Q: The target is a helix-turn-helix domain-containing protein from Rhodobacterales, and the binder is a nanobody, numbered sequentially along its chain.

Target: MADIFESNRTYLLGDPELEVLGSREKLAQWRHRNVGPAFIRIGRRIAYHGADLNAWLNARRIDPSNEAA

Starting binder: QVQLVESGGGVVQPGRSLRLSCAASGFTFSSAIMGWYRQAPGKQRELVAYISSRSGTTRYADSVKGRFTISRDNSKNTMYLQMNSLKPEDTAVYYCARFEIGDYYKIYWGQGTQVTVSS

Folding the sequences together gives this model.
């Protein structure tokens, strides 16, 4: 399956590509609650590895056709 | 209900251009994250490009960068894929997709349009 994020790329918090997940505030809330994608702390910066983002999305994926209209 | 209807596919010679359209209904198009996927026979469906409404961010597969351009016209609820310098490797069924990222991750698919690049 072709994924939204590049699996071998590291994304820094603030990169526009991360905005598809939601706002910076939403991402921070997920990190605080320990419920979002795996992240990496590099000094004072937060980073996300693309494979971890894709895995997190796919683990939450449902097929809307199975929900019935 | 979400509906995505692709058009613009066809048979063309290498080096030519095609423009695909995806007419969308059943959701607020202007706020949606939209994309194009393709699936060649015997292969997995792969992302070609997507376009976000939040920042106008686009992303392209490496195999199409510089040749394909994704765009949207919110006044017409339509997304486009301009495909230039087509190659036989671009032969596939092209699907319009809408991403919904919230409590769950949902992808809604169109029925697909065939693009065949052959001499």
């Amino acid at each position: 399956m072709a994924d939204i994020f590049e699996s071998n790329r590291t994304y820094l918090l603030g990169d526009p590509e991360l905005e598809v997940l939601g706002s910076r505030e939403k991402l921070a809330q997920w990190r605080h609650r320990n419920v979002g994608p795996a992240f990496i702390r590099i000094g004072r910066r937060i980073a996300y590895h693309g494979a971890d983002l894709n895995a997190w999305l796919n683990a939450r994926r449902i097929d809307p056709s199975n929900e019935a209209a | 209900q979400v509906q995505l209807v692709e058009s613009g596919g066809g048979v063309v010679q290498p080096g030519r251009s095609l423009r695909l359209s995806c007419a969308a209904s059943g959701f607020t198009f202007s706020s949606a994250i939209m994309g194009w996927y393709r699936q060649a026979p015997g292969k997995q469906r792969e992302l070609v490009a997507y376009i976000s409404s939040r920042s106008g961010t686009t992303r392209y597969a490496d195999s199409v960068k510089g040749r394909f351009t994704i765009s949207r016209d919110n006044s017409k609820n339509t997304m486009y894929l301009q495909m230039n310098s087509l190659k036989p490797e671009d032969t596939a069924v092209y699907y319009c997709a809408r991403f919904e990222i919230g409590d769950y991750y949902k992808i809604y698919w169109g029925q697909g349009t065939q693009v065949t690049v052959s001499s």

A: All structures and outcomes here are computed rather than measured, with each effect drawn from a comparison of predicted interfaces.

Q: How does Arg54→Val in the binder change affinity for the target?

A: Probably leaves it unchanged, so the starting design remains the baseline. In CDR2, arginine rests against target Glu19, which valine only grazes. Binder Lys106 also loses its salt bridge to target Glu67, suggesting that neither contact is decisive here.

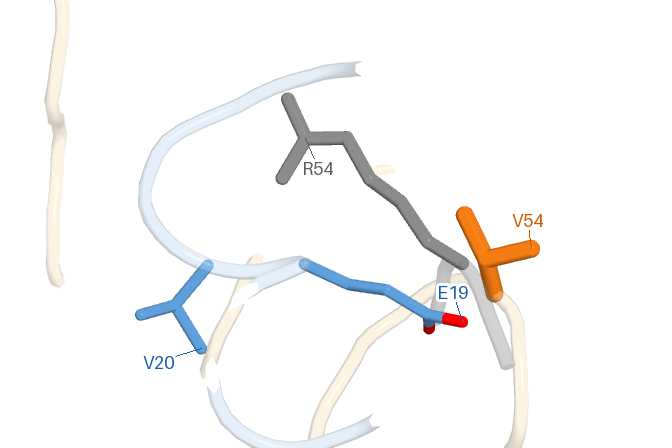
Arg54→Val beside target Glu19 and Val20, with the old side chain gray, the new one orange and target residues blue. Here and below, any dashes link polar atoms that lie close in one sampled model; the text counts only contacts that most of the models share.

Q: Is Tyr108→Met harmful or helpful?

A: Harmful, the prediction suggests. This CDR3 tyrosine lies against target Pro64, and with methionine the binder cannot be placed reliably. Aromatic rings stack well on proline, which a flexible chain may fail to imitate.

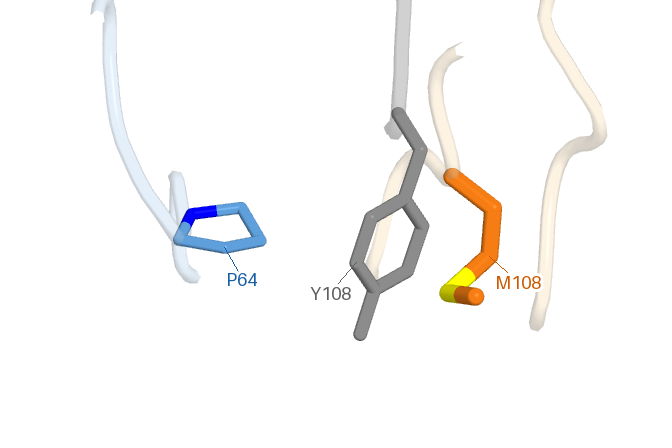
Tyr108→Met beside target Pro64.

Q: I'm thinking about Lys106→Leu. Is it worth it?

A: Probably not; binding is predicted to fall. The CDR3 lysine contacts target Ile62 and Pro64 and pairs with Glu67, whereas the mutant has no dependable pose. That salt bridge disappeared earlier without penalty, so leucine's branched shape may matter more than the lost pairing.

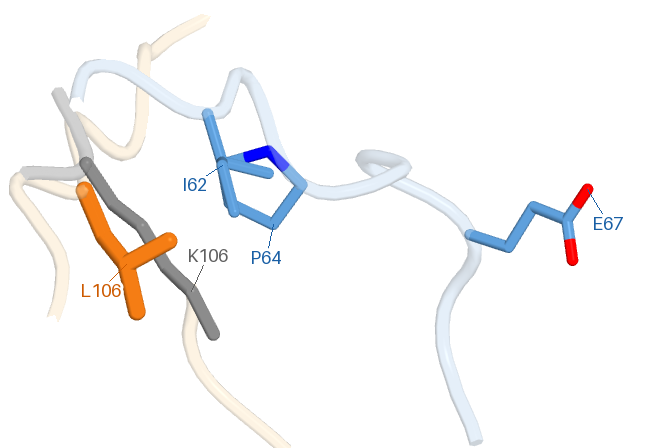
Lys106→Leu with target Ile62, Pro64 and Glu67.

Q: Does Ser55→Thr weaken or strengthen the association?

A: It is predicted to do neither, and serine stays. Its hydrogen bond from CDR2 to target Glu19 gives way to a faint contact, so that bond seems dispensable in this design.

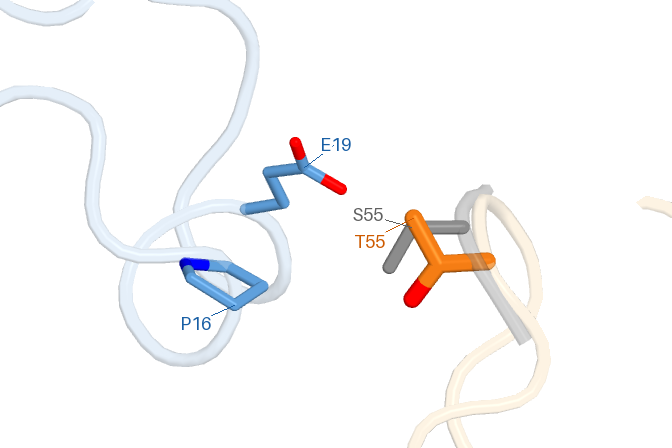
Ser55→Thr near target Pro16 and Glu19.

Q: If the baseline acquires Ser52→Thr/Tyr105→Phe/Lys106→Tyr, which way does binding move?

A: Probably nowhere, so none is kept. In CDR2, Thr52 skims target Glu19 and Val20, where serine skims only Val20. In CDR3, Phe105 preserves tyrosine's contacts, while Tyr106 still meets target Ile62 and Pro64 but forms no salt bridge. Binder framework residue Leu47 picks up target Ala2. Individual gains and losses could be cancelling.

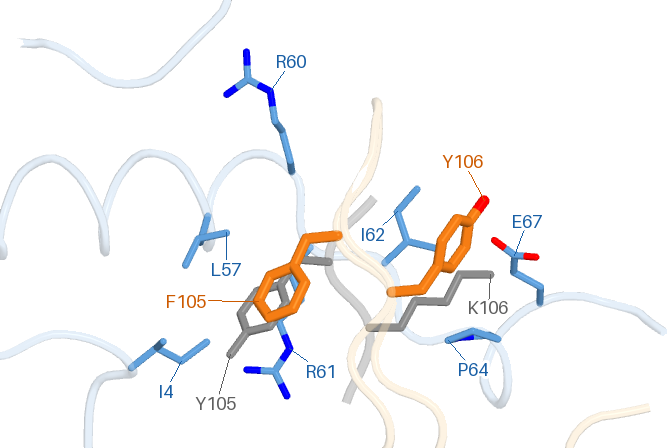
Tyr105→Phe/Lys106→Tyr with target Ile4, Leu57, Arg60, Arg61, Ile62, Pro64 and Glu67.

Q: How does Ser53→Ala/Ile101→Val/Tyr105→Phe change affinity?

A: Probably raises it, and this mutant becomes the baseline. Ser53 has no stable contact, but the Ala53 backbone hydrogen-bonds to target Glu19, which also gains a bond from binder Ser52 and packing from binder Ile33. In CDR3, Val101 trades target Val20 for Leu21, keeps Leu57 and adds a backbone bond to Lys26. Phe105 retains tyrosine's contacts, and binder Lys106 loses its salt bridge. Smaller side chains may let both loops settle closer, though no single mutation can take the credit.

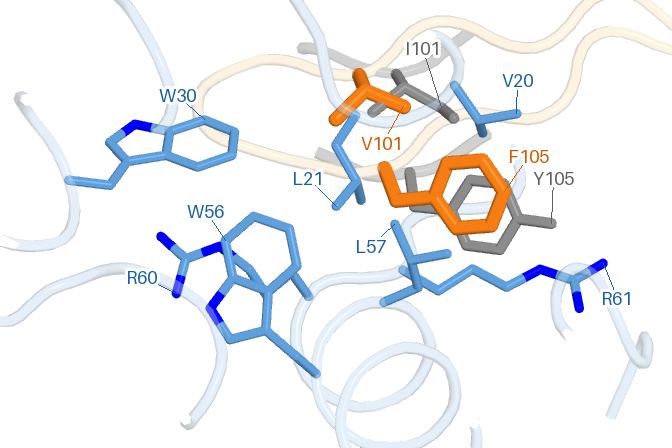
Ile101→Val/Tyr105→Phe with target Val20, Leu21, Trp30, Trp56, Leu57, Arg60 and Arg61.

Q: Is Thr57→Ala harmful or helpful?

A: Harmful, as modelled. In CDR2, threonine sits against target Glu17, while alanine meets Pro16 instead, and binder Arg59 loses its packing with target Glu6. Threonine's extra bulk may keep this edge of the interface aligned.

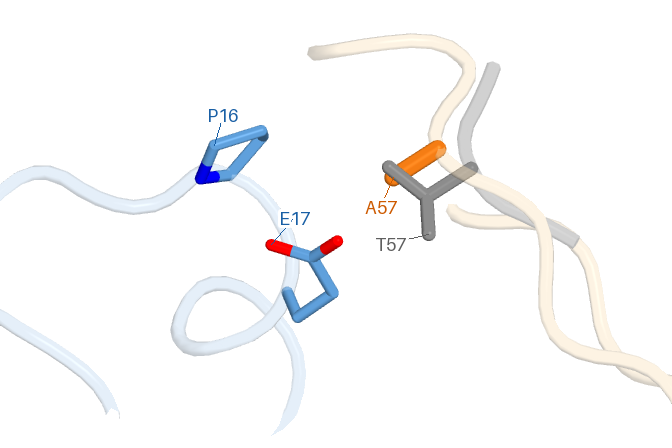
Thr57→Ala beside target Pro16 and Glu17.

Q: Is Phe99→Tyr worth making?

A: Probably not; weaker binding is expected. This CDR3 ring keeps target Ile4 and gains Val20, while binder Tyr50 loses Val20. Binder Gly102 gains a backbone bond to target Arg60, and the Lys106 salt bridge returns. These contacts do not explain the decline, though a hydroxyl may be costly among nonpolar neighbors.

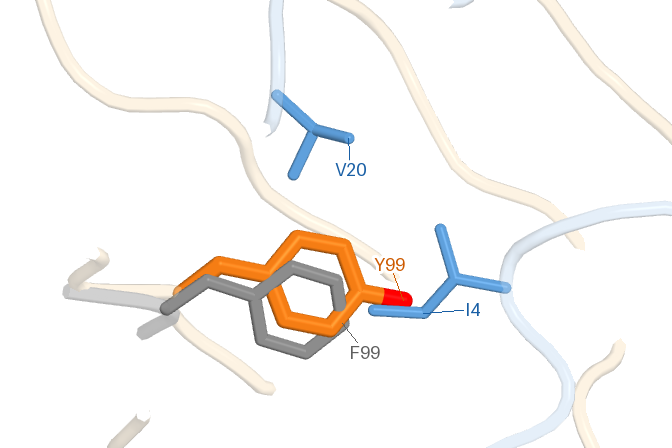
Phe99→Tyr with target Ile4 and Val20.

Q: Does Phe105→Thr weaken or strengthen the association?

A: Weakens it greatly in the prediction, leaving no trustworthy pose. Phe105 nestles against target Ile4, Leu57 and Arg61, and its backbone hydrogen-bonds to those of target Arg60 and Ile62. Threonine is probably too small to fill that space and support the backbone pairing.

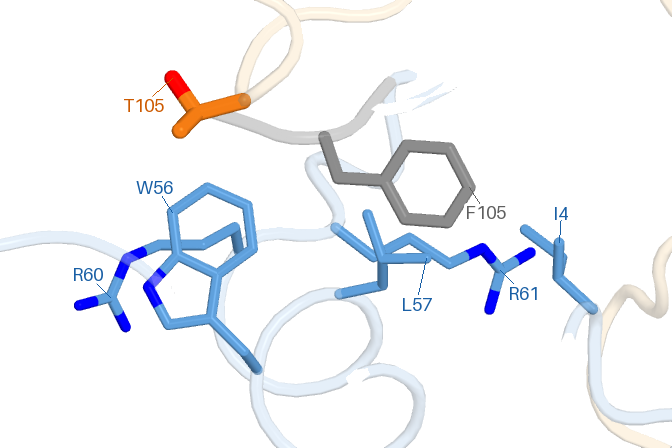
Phe105→Thr among target Ile4, Trp56, Leu57, Arg60 and Arg61.

Q: Suppose the baseline acquires Phe105→Leu. Which way does binding move?

A: Sharply downward, most likely, and again the binder's placement is uncertain. Leucine is hydrophobic, yet that seems insufficient. Since tyrosine and phenylalanine make the same contacts, the surface around target Ile4, Leu57 and Arg61 appears to need a broad, flat ring.

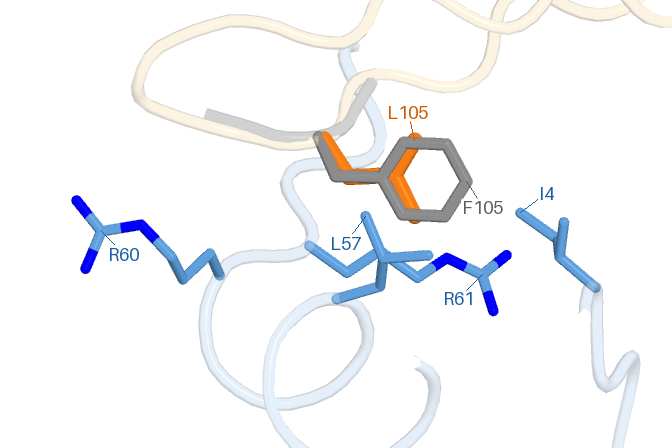
Phe105→Leu among target Ile4, Leu57, Arg60 and Arg61.

Q: How does Val101→Phe change affinity?

A: Probably lowers it. Phenylalanine touches target Val20 and Leu57, as the original isoleucine does, giving up Leu21 and the backbone bond to Lys26. Binder Ile33, Ala53 and Arg54 all lose contacts with target Glu19, although the Lys106 salt bridge returns. Bulk here may push CDR2 away from its partner.

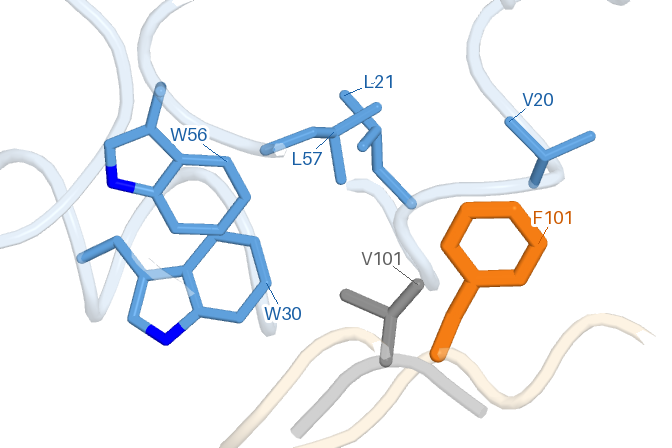
Val101→Phe among target Val20, Leu21, Trp30, Trp56 and Leu57.

Q: Is Phe99→Gln harmful or helpful?

A: Very harmful, by the prediction. The ring's contact with target Ile4 gives way to a complex too uncertain to interpret. Together with the tyrosine result, this suggests a preference for a wholly nonpolar side chain.

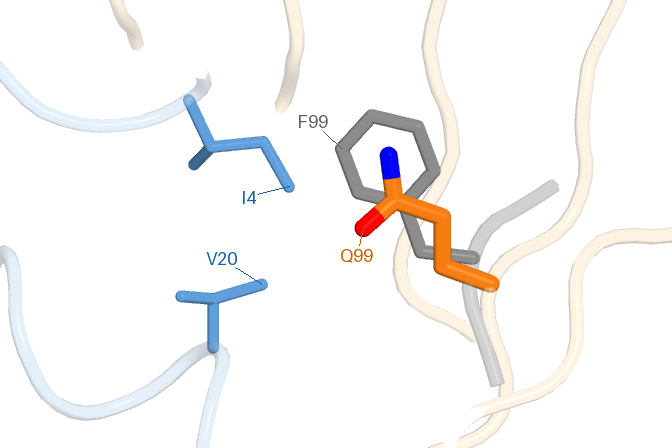
Phe99→Gln with target Ile4 and Val20.

Q: What about Arg59→Asn/Gly102→Met/Asp103→Trp? Is that worth it?

A: Probably not; binding is predicted to fall steeply, with no reliable pose. In the baseline, Arg59 of CDR2 bonds to the backbone of target Asp3 and Ile4 and lies against Glu6. In CDR3, Gly102 brushes target Lys26 and Trp30, and the Asp103 backbone bonds to target Arg60. Losing arginine's reach toward an acidic stretch could hurt, as could crowding CDR3, but the effects cannot be separated.

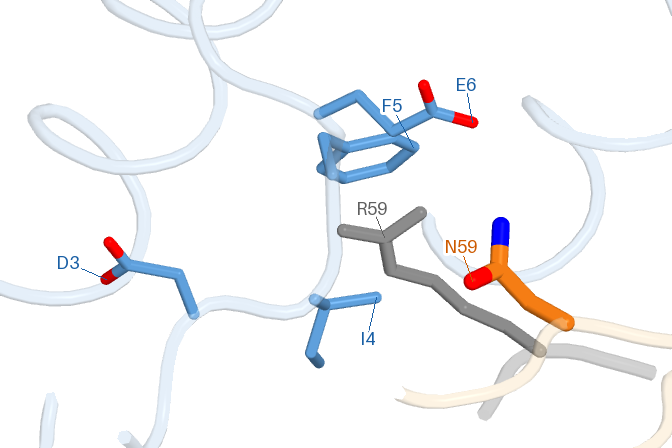
Arg59→Asn beside target Asp3, Ile4, Phe5 and Glu6.

Q: Does Ser52→Thr alone weaken or strengthen the association?

A: Strengthens it, as computed, and it joins the baseline. Threonine keeps serine's hydrogen bond to target Glu19 and adds packing against that residue, plausibly through its methyl group. In the earlier neutral combination, Thr52 forms no such bond, so its benefit may depend on how the loop is already seated.

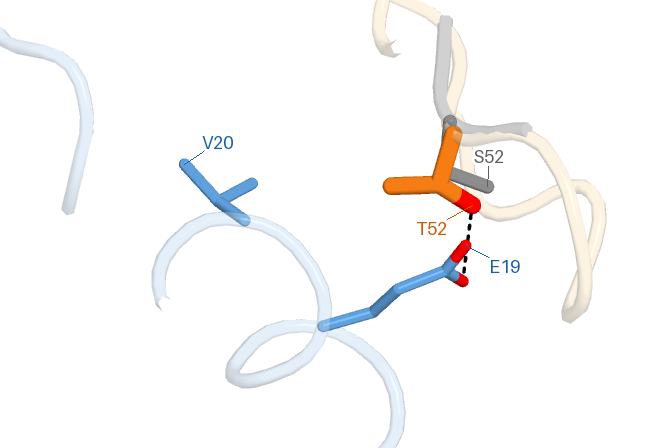
Ser52→Thr beside target Glu19 and Val20.

Q: If the baseline acquires Arg54→Gly, where does binding go?

A: Downward, most likely. Arg54's backbone bond to target Glu19 disappears, along with that of binder Ala53 and the packing from binder Ile33. Valine is tolerated here in the starting design, so the problem may be glycine's flexibility rather than the missing charge.

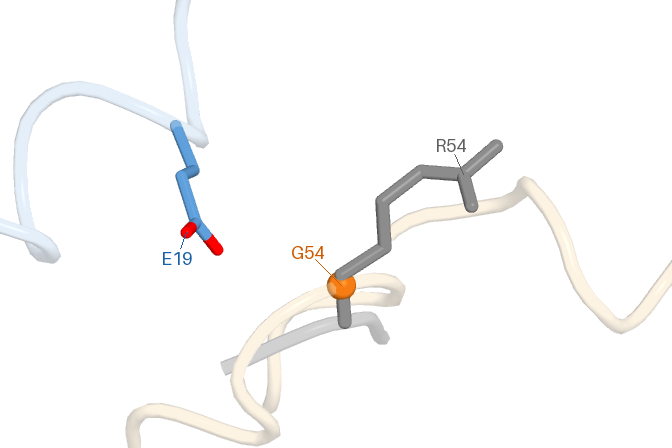
Arg54→Gly beside target Glu19.

Q: How does Lys106→Pro change affinity?

A: Probably lowers it a great deal. In this baseline lysine leans on target Pro64, and the mutant has no convincing arrangement. Proline restricts the backbone and may distort the neighboring pairing of binder Phe105 with target Arg60 and Ile62.

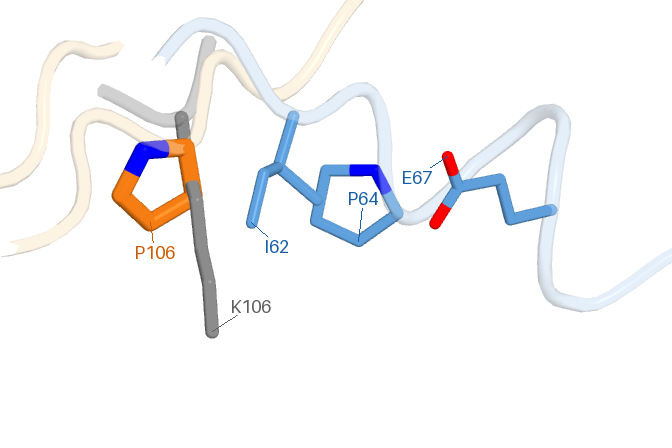
Lys106→Pro with target Ile62, Pro64 and Glu67.

Q: Is Ile33→Thr harmful or helpful?

A: Helpful, the prediction suggests, and it is carried forward. In CDR1, isoleucine presses against target Glu19 and Val20, while threonine hardly reaches Val20. Reduced contact does not itself explain the gain, though a smaller, polar neighbor may better accommodate the charged Glu19.

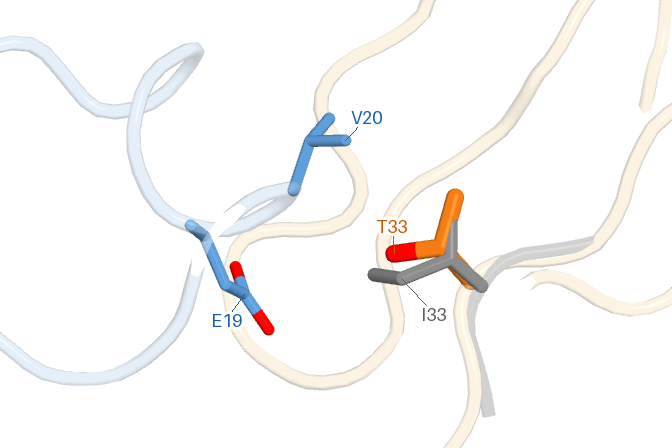
Ile33→Thr beside target Glu19 and Val20.

Q: Which design is best overall?

A: The one carrying Ile33→Thr/Ser52→Thr/Ser53→Ala/Ile101→Val/Tyr105→Phe. It is predicted to bind far better than the start, with moderate confidence in its modelled interface.

Final binder: QVQLVESGGGVVQPGRSLRLSCAASGFTFSSATMGWYRQAPGKQRELVAYITARSGTTRYADSVKGRFTISRDNSKNTMYLQMNSLKPEDTAVYYCARFEVGDYFKIYWGQGTQVTVSS

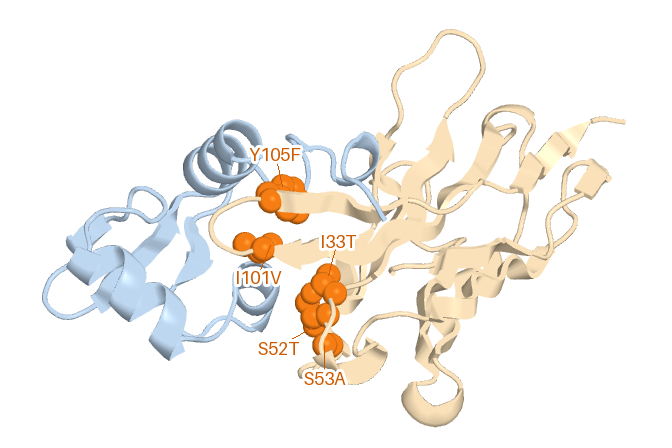
The final complex, with the target pale blue, the binder pale orange and side chains that differ from the start as orange spheres.

Q: What does this target want from a binder?

A: The predictions favor a hydrophobic core in CDR3. That means an aromatic ring at 105 against target Ile4, Leu57 and Arg61, with backbone pairing to Arg60 and Ile62, and phenylalanine at 99 over target Ile4 and Val20. A compact valine at 101 fits against target Leu21, Trp56 and Leu57.

They also favor a CDR2 that surrounds target Glu19 with hydrogen bonds from binder positions 52 to 55, with threonine at 52 and at nearby 33. At the edges, they support keeping binder Thr57 against target Glu17, and binder Lys106 and Tyr108 against target Pro64. The case for binder Arg59 is less certain, since it changes only in combination.

They disfavor leucine or threonine at 105, polar groups at 99, a bulky ring at 101, glycine at 54, and leucine or proline at 106. The salt bridge to target Glu67 is a poor guide to predicted binding, which seems to depend more on well-fitted side chains and loops positioned for backbone hydrogen bonds.